The binder covers a patch of loops, strands and short helical stretches on TsaE, a tRNA threonylcarbamoyladenosine biosynthesis protein from Bacteroidota. Nonpolar side chains run through the middle of this surface, with charged ones at either end. Every structure and binding effect described here is inferred by computation, and none has been observed in an experiment.

The target sequence, which may cover only one domain, is: MITIELQTIAAIEDVARQIISATKGKNIICFYGTMGAGKTTLIRAICKVLGVADVVTSPTFALVNEYTSANGTPIYHFDFYRIKRINEVYDFGYEEYFYNPDALCLVEWPELIEQILPIDGVTNIHINVNTDGSRTLQISA

The starting design, an 88-residue minibinder, is: MSEEERRAARLEALRDRMAEAMEEIAALYDELERRRGEEAYEVKREVFRIVTRLNLEAVRAWRRGREGDVRGFVEEVERLREELRRAL

Here is the predicted structure of the unmutated complex.
Amino acid sequence: MITIELQTIAAIEDVARQIISATKGKNIICFYGTMGAGKTTLIRAICKVLGVADVVTSPTFALVNEYTSANGTPIYHFDFYRIKRINEVYDFGYEEYFYNPDALCLVEWPELIEQILPIDGVTNIHINVNTDGSRTLQISA
Amino acid sequence: MSEEERRAARLEALRDRMAEAMEEIAALYDELERRRGEEAYEVKREVFRIVTRLNLEAVRAWRRGREGDVRGFVEEVERLREELRRAL
């Protein structure tokens, strides 16, 4: 369990670097938090640190966006917000992504698909919004 | 402005068109669900699967600079948006 404080958005790249270091060797990062907690903003910062040149946006009416890091690592940005039934995830063929050790999966709304998450290789990040508007991140495997 | 810069601008505009179309599809689906409830599910399942695949293919084509392919995928999503709009 690692706890990171994000006082202001200005520190988000330093927090992203800490996350990348803390998740080394794991290919899936799950982001838990309420709507507006900063999941997509944090994902964008992580992608920037990894050298992604693409515009990083949450997939609005799609399951996943694909980016490439500066090192050529494929990055799959999932957003499960609109999933009604797990069959939609099976329709997509999620296994090719979650079980690819050479890729990084960044997952928003993982609570909707917890039953299909691998046992290993997953890091969980909980984003808690504090009363003063800062965020507390709790990172666990 | 060089041809490379003009091509980059066209590709960026195509990315914006794709994002806008997907946002509009999301809004149209939300309206369909509000009107029809559970009856909207099978439409959602099919549209969601198609848009997910088209968006991935567009991103891959975009990365390779294949402007014509990107345009084709964007137009398919825009066509699907219009079909969904008419189904309301």

The binder's first helix lies against the target's loop at Thr60 and Phe61, while its second reaches from the target's Arg85 to Thr68. Each mutant is compared with the reference, the best design so far. Mutated residues always belong to the binder, and the residues they contact belong to the target.

The first mutant changes arginine 63 to lysine. The arginine forms a salt bridge with Glu66 and a hydrogen bond with Thr68. Predicted affinity after the mutation stands level with that of the reference, which stays in place. Lysine keeps both interactions, so either long, positive side chain seems to serve.

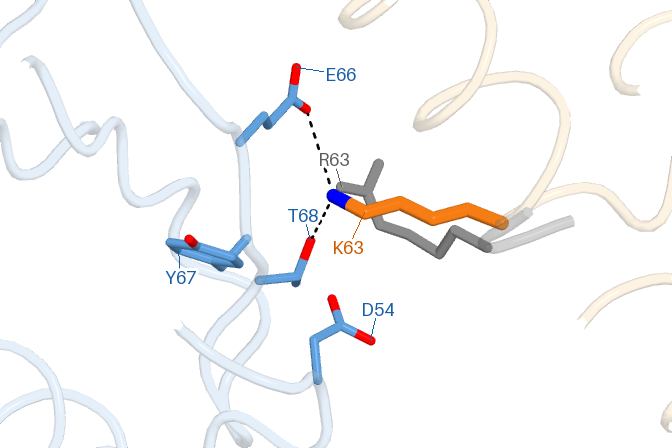
Arginine 63 to lysine is shown near the target's Glu66 and Thr68, with the old side chain gray, the new one orange and target residues blue. Here and below, any dashes link polar atoms that lie close in one sampled model; the description keeps to bonds found in a majority of the models.

Next, glutamate 33 to glutamine removes the charge from a residue paired with Lys84. The computed affinity roughly equals that of the reference, and the mutation is not kept. Glutamine finds no lasting partner, which suggests that the salt bridge adds little, as is common where water competes for the charges.

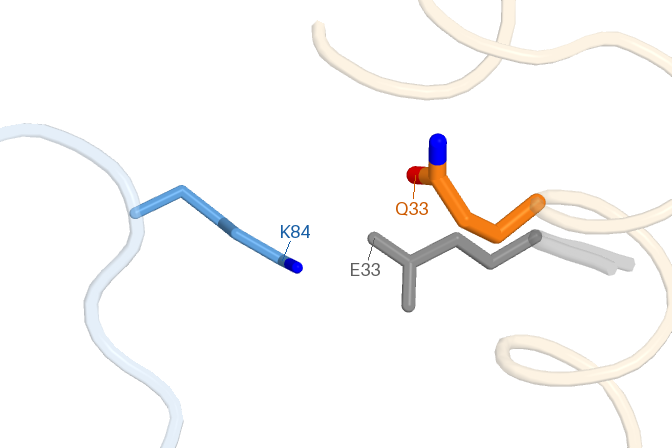
Glutamate 33 to glutamine is shown with the target's Lys84.

Another mutant combines methionine 22 to glutamine, isoleucine 25 to leucine and valine 59 to arginine. Met22 only grazes the loop from Thr60 to Ala62, Ile25 rests on Phe61, and Val59 lies against Glu66. With these mutations predicted binding improves, and the mutant becomes the reference. Gln22 meets the Phe61 ring and hydrogen-bonds to Thr60 and the backbone of Phe61 and Ala62. Leu25 stays on Phe61, and Arg59 leans on Asn65. An amide plausibly suits exposed loop backbone, but the credit belongs to the set as a whole.

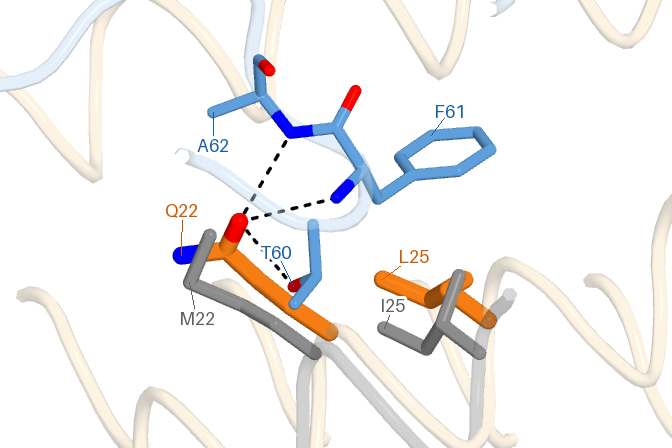
Methionine 22 to glutamine and isoleucine 25 to leucine are shown with the target's Thr60, Phe61 and Ala62.

Tyrosine 41 to proline replaces a ring that lies across Lys84, Arg85 and Glu88. Against the reference, this mutant likely loses on binding by a wide margin, and it is discarded. Proline only brushes Arg85, and the binder's Lys44 lets go of Glu88. The lost surface probably matters, and proline may also distort the helix.

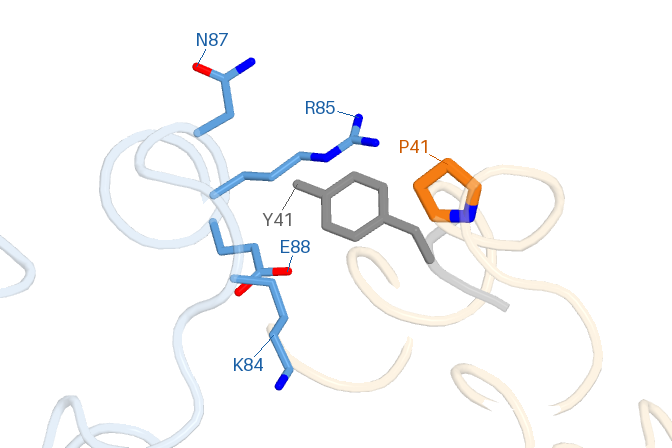
Tyrosine 41 to proline is shown with the target's Lys84, Arg85 and Glu88.

Threonine 52 to valine, arginine 59 to histidine and arginine 63 to leucine come together. Thr52 touches Ala62, Leu63 and Phe92 and hydrogen-bonds to the Leu63 backbone, Arg59 rests on Asn65, and Arg63 engages Glu66 and Thr68. Were the binder to take on all three, the expected result would be a large loss of binding, so the reference stands. Valine lacks the hydroxyl for the backbone bond, and His59 and Leu63 of the binder hardly reach the target. The lost polar bonds may be responsible, though no single mutation can be blamed.

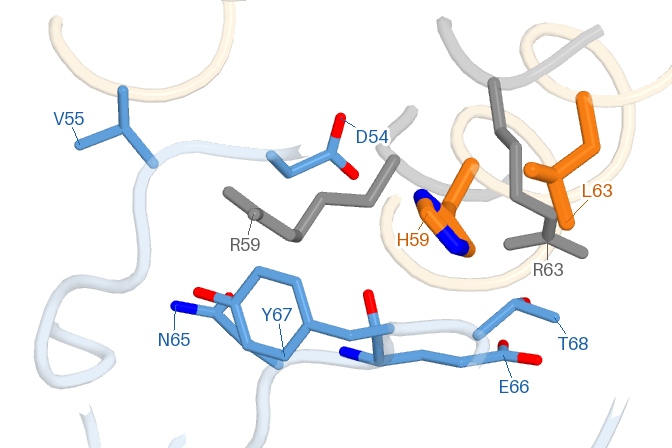
Arginine 59 to histidine and arginine 63 to leucine are shown with the target's Asp54 and Asn65 through Thr68.

Phenylalanine 48 to isoleucine alters a central residue that contacts Phe61, Ala62, Leu63, Ile83 and Glu88. Modelled affinity afterward is about level with that of the reference, which is retained. Isoleucine touches only Phe61 and Leu63, so an aromatic ring appears dispensable here.

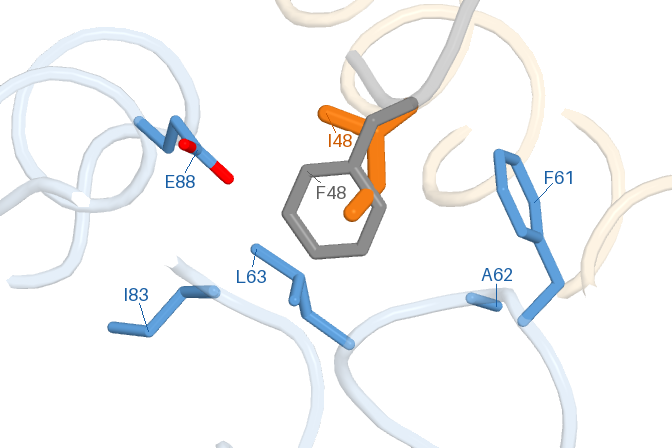
Phenylalanine 48 to isoleucine is shown with the target's Phe61, Ala62, Leu63, Ile83 and Glu88.

The next mutant carries lysine 44 to arginine, arginine 59 to lysine and arginine 63 to histidine. Lys44 binds Glu88 and the Arg82 backbone, Arg59 lies on Asn65, and Arg63 holds Glu66 and Thr68. The affinity predicted for this set about equals that of the reference, and none of it is carried forward. Arg44 has no stable partner, Lys59 moves onto Tyr67, and His63 hydrogen-bonds to Asp54. The binder's Tyr41 also gains a hydrogen bond to Glu88, so new contacts may offset the lost ones.

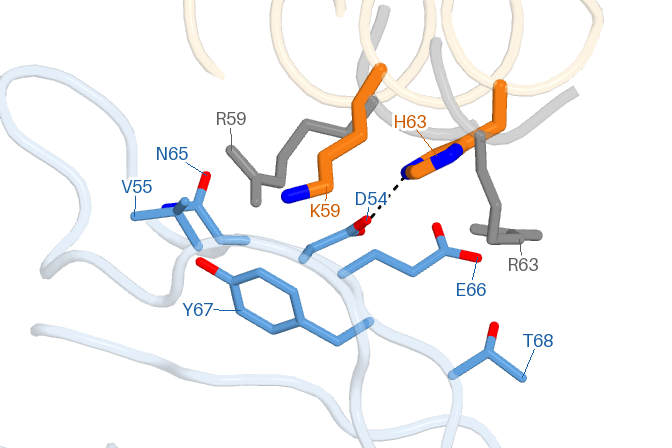
Arginine 59 to lysine and arginine 63 to histidine are shown with the target's Asp54 and Asn65 through Thr68.

Phenylalanine 48 to leucine returns to the ring lodged among Phe61, Ala62, Leu63, Ile83 and Glu88. Here computed binding improves, and this mutant is the new reference. Leucine retains those partners apart from Ile83. The contacts alone do not explain the gain, but leucine may fit more easily than the bulky ring while reaching farther than isoleucine, which branches next to the backbone.

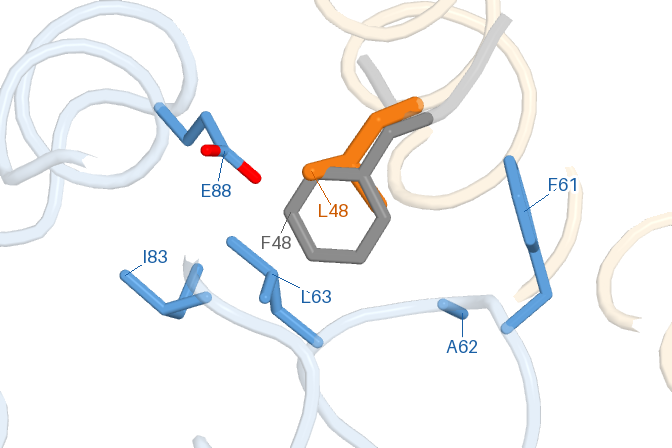
Phenylalanine 48 to leucine is shown with the target's Phe61, Ala62, Leu63, Ile83 and Glu88.

Leucine 25 to histidine, glutamate 38 to leucine and valine 47 to threonine are then combined. Leu25 and Val47 both touch Phe61, and Glu38 pairs with Arg85. This mutant is predicted to lose heavily to the reference on binding and is set aside. His25 and Thr47 still meet Phe61, while Leu38 only skims Arg85. Burying polar groups against a nonpolar ring may be costly, although that effect cannot be separated from the missing salt bridge.

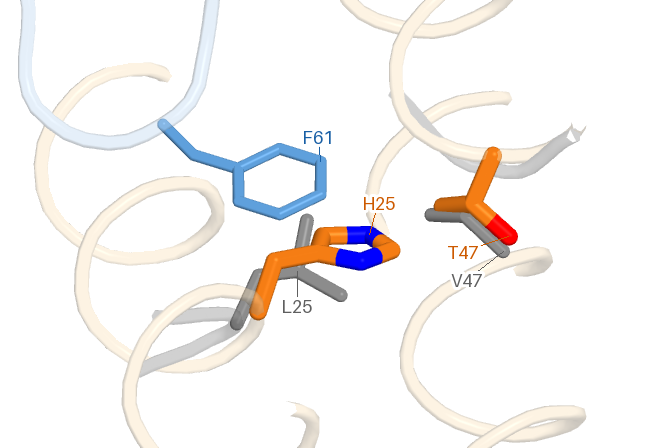
Leucine 25 to histidine and valine 47 to threonine are shown with the target's Phe61.

Threonine 52 to phenylalanine enlarges a residue that touches Ala62 and Phe92 and bonds to the Leu63 backbone. Adopting it would bring a predicted loss of binding, so threonine stays. The ring reaches Val64, Phe78, Phe92 and Tyr97, but the hydrogen bond disappears, as it does with valine. Added nonpolar contact apparently fails to replace a well-placed hydroxyl.

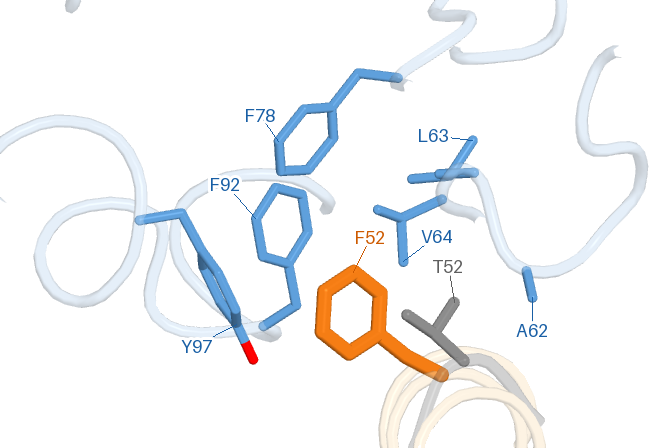
Threonine 52 to phenylalanine is shown with the target's Ala62, Leu63, Val64, Phe78, Phe92 and Tyr97.

Aspartate 30 to glutamate lengthens the acid that pairs with Arg82. Expected affinity stands level with that of the reference, and the aspartate is retained. Glu30 makes no persistent contact in this model, suggesting that this salt bridge also contributes little.

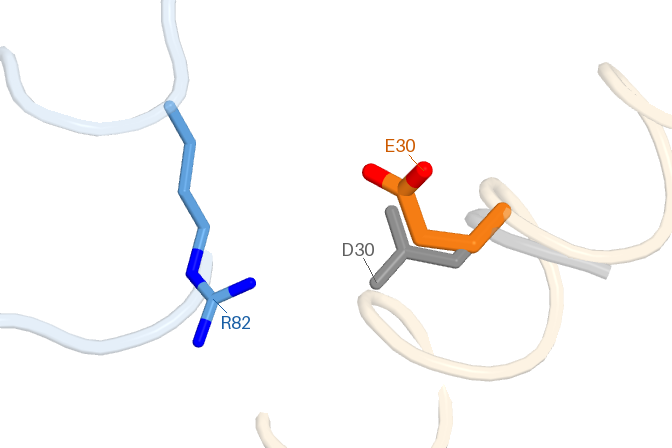
Aspartate 30 to glutamate is shown with the target's Arg82.

Tyrosine 41 to phenylalanine removes the hydroxyl from a ring now resting on Arg85 and Glu88. The modelled affinity trails that of the reference, so tyrosine remains. Phenylalanine touches the same residues, leaving the loss without a clear explanation in its contacts. The hydroxyl may simply suit these charged, wet surroundings.

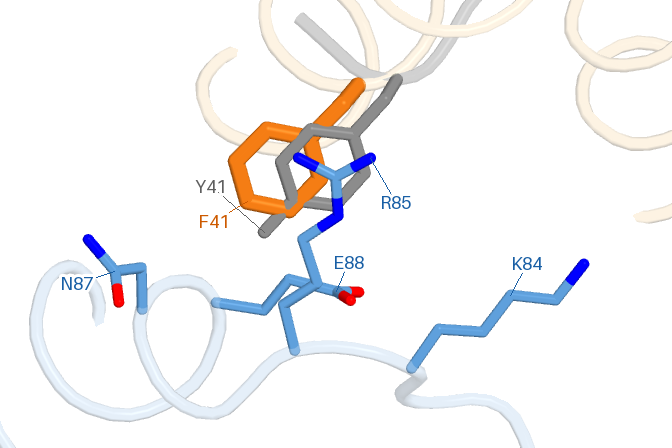
Tyrosine 41 to phenylalanine is shown with the target's Lys84, Arg85 and Glu88.

Glutamine 22 to leucine, glutamate 33 to arginine and tryptophan 62 to tyrosine form the next mutant. Gln22 touches Phe61 and bonds to the Ala62 backbone, Glu33 pairs with Lys84, and Trp62 grazes Asp54. Predicted binding suffers greatly, and the reference is unchanged. Leu22 touches Ala62 without a hydrogen bond, while Arg33 and Tyr62 find no firm partner. Since neutralizing position 33 was tolerated, the lost amide at 22 or a positive charge placed near Lys84 are plausible causes.

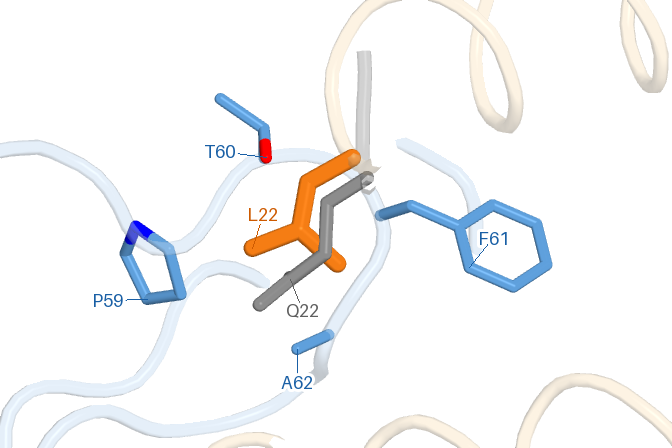
Glutamine 22 to leucine is shown with the target's loop from Pro59 to Ala62.

Another mutant brings arginine 15 to lysine, arginine 53 to lysine and arginine 59 to histidine. Arg15 pairs with Asp54, Arg53 makes glancing contact with Phe92, Glu96 and Tyr97, and Arg59 rests on and hydrogen-bonds to Asn65. Against the reference, this set likely wins on binding, and it becomes the new reference. Lys15 keeps the salt bridge, and Lys53 bonds to the Phe92 backbone. His59 lies along Asn65, Glu66 and Tyr67, hydrogen-bonding to Asn65 and the Glu66 backbone. Histidine made little contact when paired with Val52 and Leu63 in the binder, so its fit seems to depend on its neighbors.

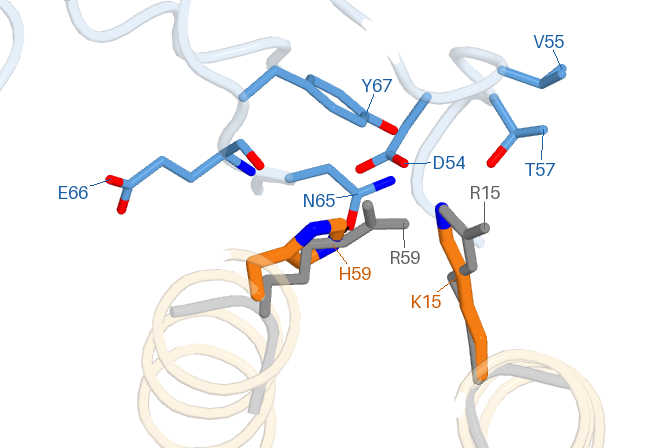
Arginine 59 to histidine and arginine 15 to lysine are shown with the target's Asp54, Asn65, Glu66 and Tyr67.

Aspartate 30 to glutamate, leucine 48 to histidine and histidine 59 to valine follow. Asp30 pairs with Arg82, Leu48 sits among Phe61, Ala62, Leu63 and Glu88, and His59 follows the strand from Asn65 to Tyr67. Taking on this set would cause a large computed loss of binding, and it is dropped. Glu30 keeps its salt bridge, and His48 bonds to Glu88 and the Phe61 backbone, but Val59 scarcely reaches Glu66. Glutamate 30 was harmless alone, which points toward the other mutations.

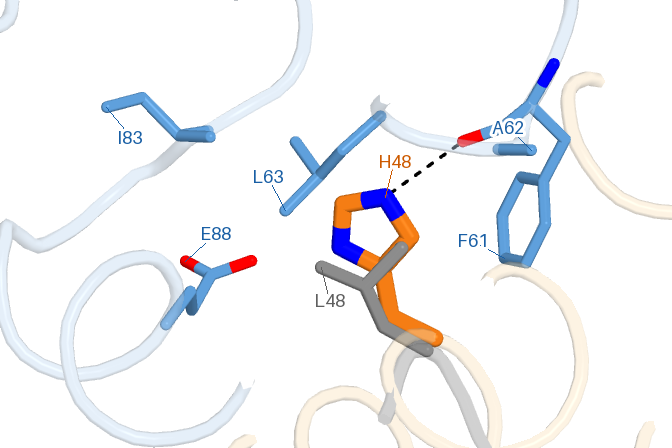
Leucine 48 to histidine is shown with the target's Phe61, Ala62, Leu63, Ile83 and Glu88.

Leucine 56 to glutamine, arginine 60 to methionine and tryptophan 62 to asparagine are tried together. Leu56 nestles against Val64, Tyr76 and Tyr97, Arg60 forms a salt bridge with Glu66, and Trp62 has no regular partner. Predicted affinity stands far below that of the reference, which is kept. Gln56 holds only Tyr97, now with a hydrogen bond, Met60 just brushes Glu66, and Asn62 stays free of the target. Losing nonpolar packing and a charge pair together probably explains the drop.

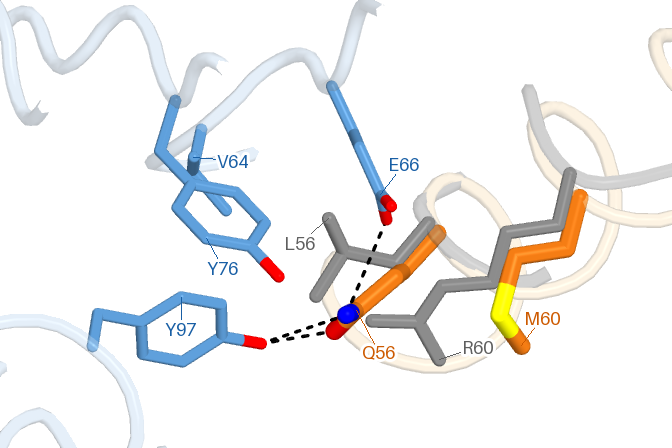
Leucine 56 to glutamine and arginine 60 to methionine are shown with the target's Val64, Glu66, Tyr76 and Tyr97.

The next mutant has glutamine 22 to proline, histidine 59 to asparagine and arginine 60 to isoleucine. Gln22 engages Phe61 and Ala62, His59 spans Asn65 to Tyr67, and Arg60 pairs with Glu66. Its expected affinity trails that of the reference by a long way, and it is not adopted. Pro22 and Ile60 lose their predecessors' polar bonds, while Asn59 keeps only Glu66 and its backbone. Any of these could contribute, as could strain from a proline within the helix.

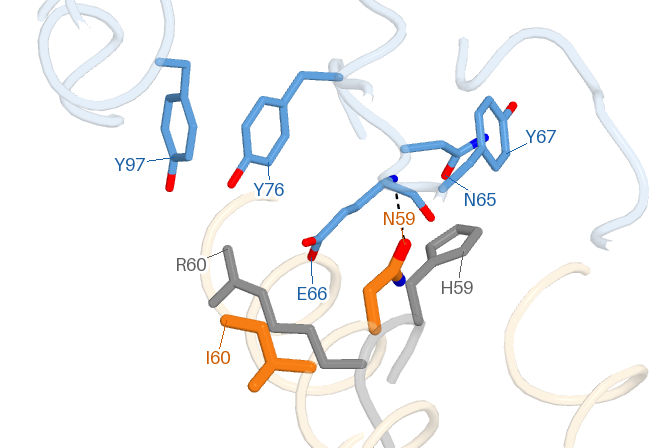
Histidine 59 to asparagine and arginine 60 to isoleucine are shown with the target's Asn65, Glu66 and Tyr67.

Histidine 59 to valine, on its own, replaces the ring that lies along Asn65, Glu66 and Tyr67. Modelled binding suffers sharply, so histidine stays. Valine hardly meets Glu66, and the binder's Lys15 and Leu56 lose Asp54 and Tyr97, respectively. Histidine thus appears to steady this end of the interface, and its removal could by itself account for the earlier loss in the mutant with His48.

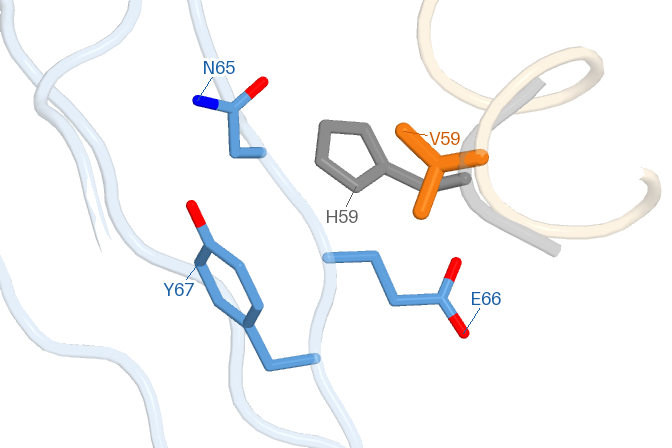
Histidine 59 to valine is shown with the target's Asn65, Glu66 and Tyr67.

The best design overall carries Lys15, Gln22, Leu25, Leu48, Lys53 and His59. Its interface is modelled with confidence, and it is predicted to bind far better than the starting design.

Its sequence is: MSEEERRAARLEALKDRMAEAQEELAALYDELERRRGEEAYEVKREVLRIVTKLNLEAHRAWRRGREGDVRGFVEEVERLREELRRAL

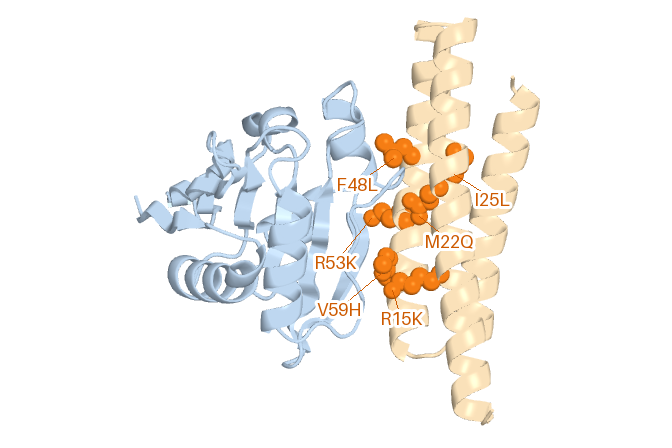
The whole final complex is shown with the target pale blue, the binder pale orange and the side chains that differ from the start as orange spheres.

For this target, the predictions favor a nonpolar center flanked by well-placed hydrogen bonds. Binder positions 25, 47, 48 and 51 surround the target's Phe61 with aliphatic side chains, and leucine does best at 48. The binder's Leu56 covers the target's Val64, Tyr76 and Tyr97. The target's exposed backbone from Ala62 to Glu66 is met by glutamine at binder position 22, threonine at 52, asparagine at 55 and histidine at 59. Tyrosine is preferred at 41, and positive side chains at 60 and 63 complement the target's Glu66, while the salt bridges from binder positions 30 and 33 appear optional.

The predictions argue most directly against valine at binder position 59, proline or phenylalanine at 41, and phenylalanine at 52. With less certainty, because those mutations came in groups, they also disfavor polar residues at 25, 47 and 56, and nonpolar ones at 22 and 60.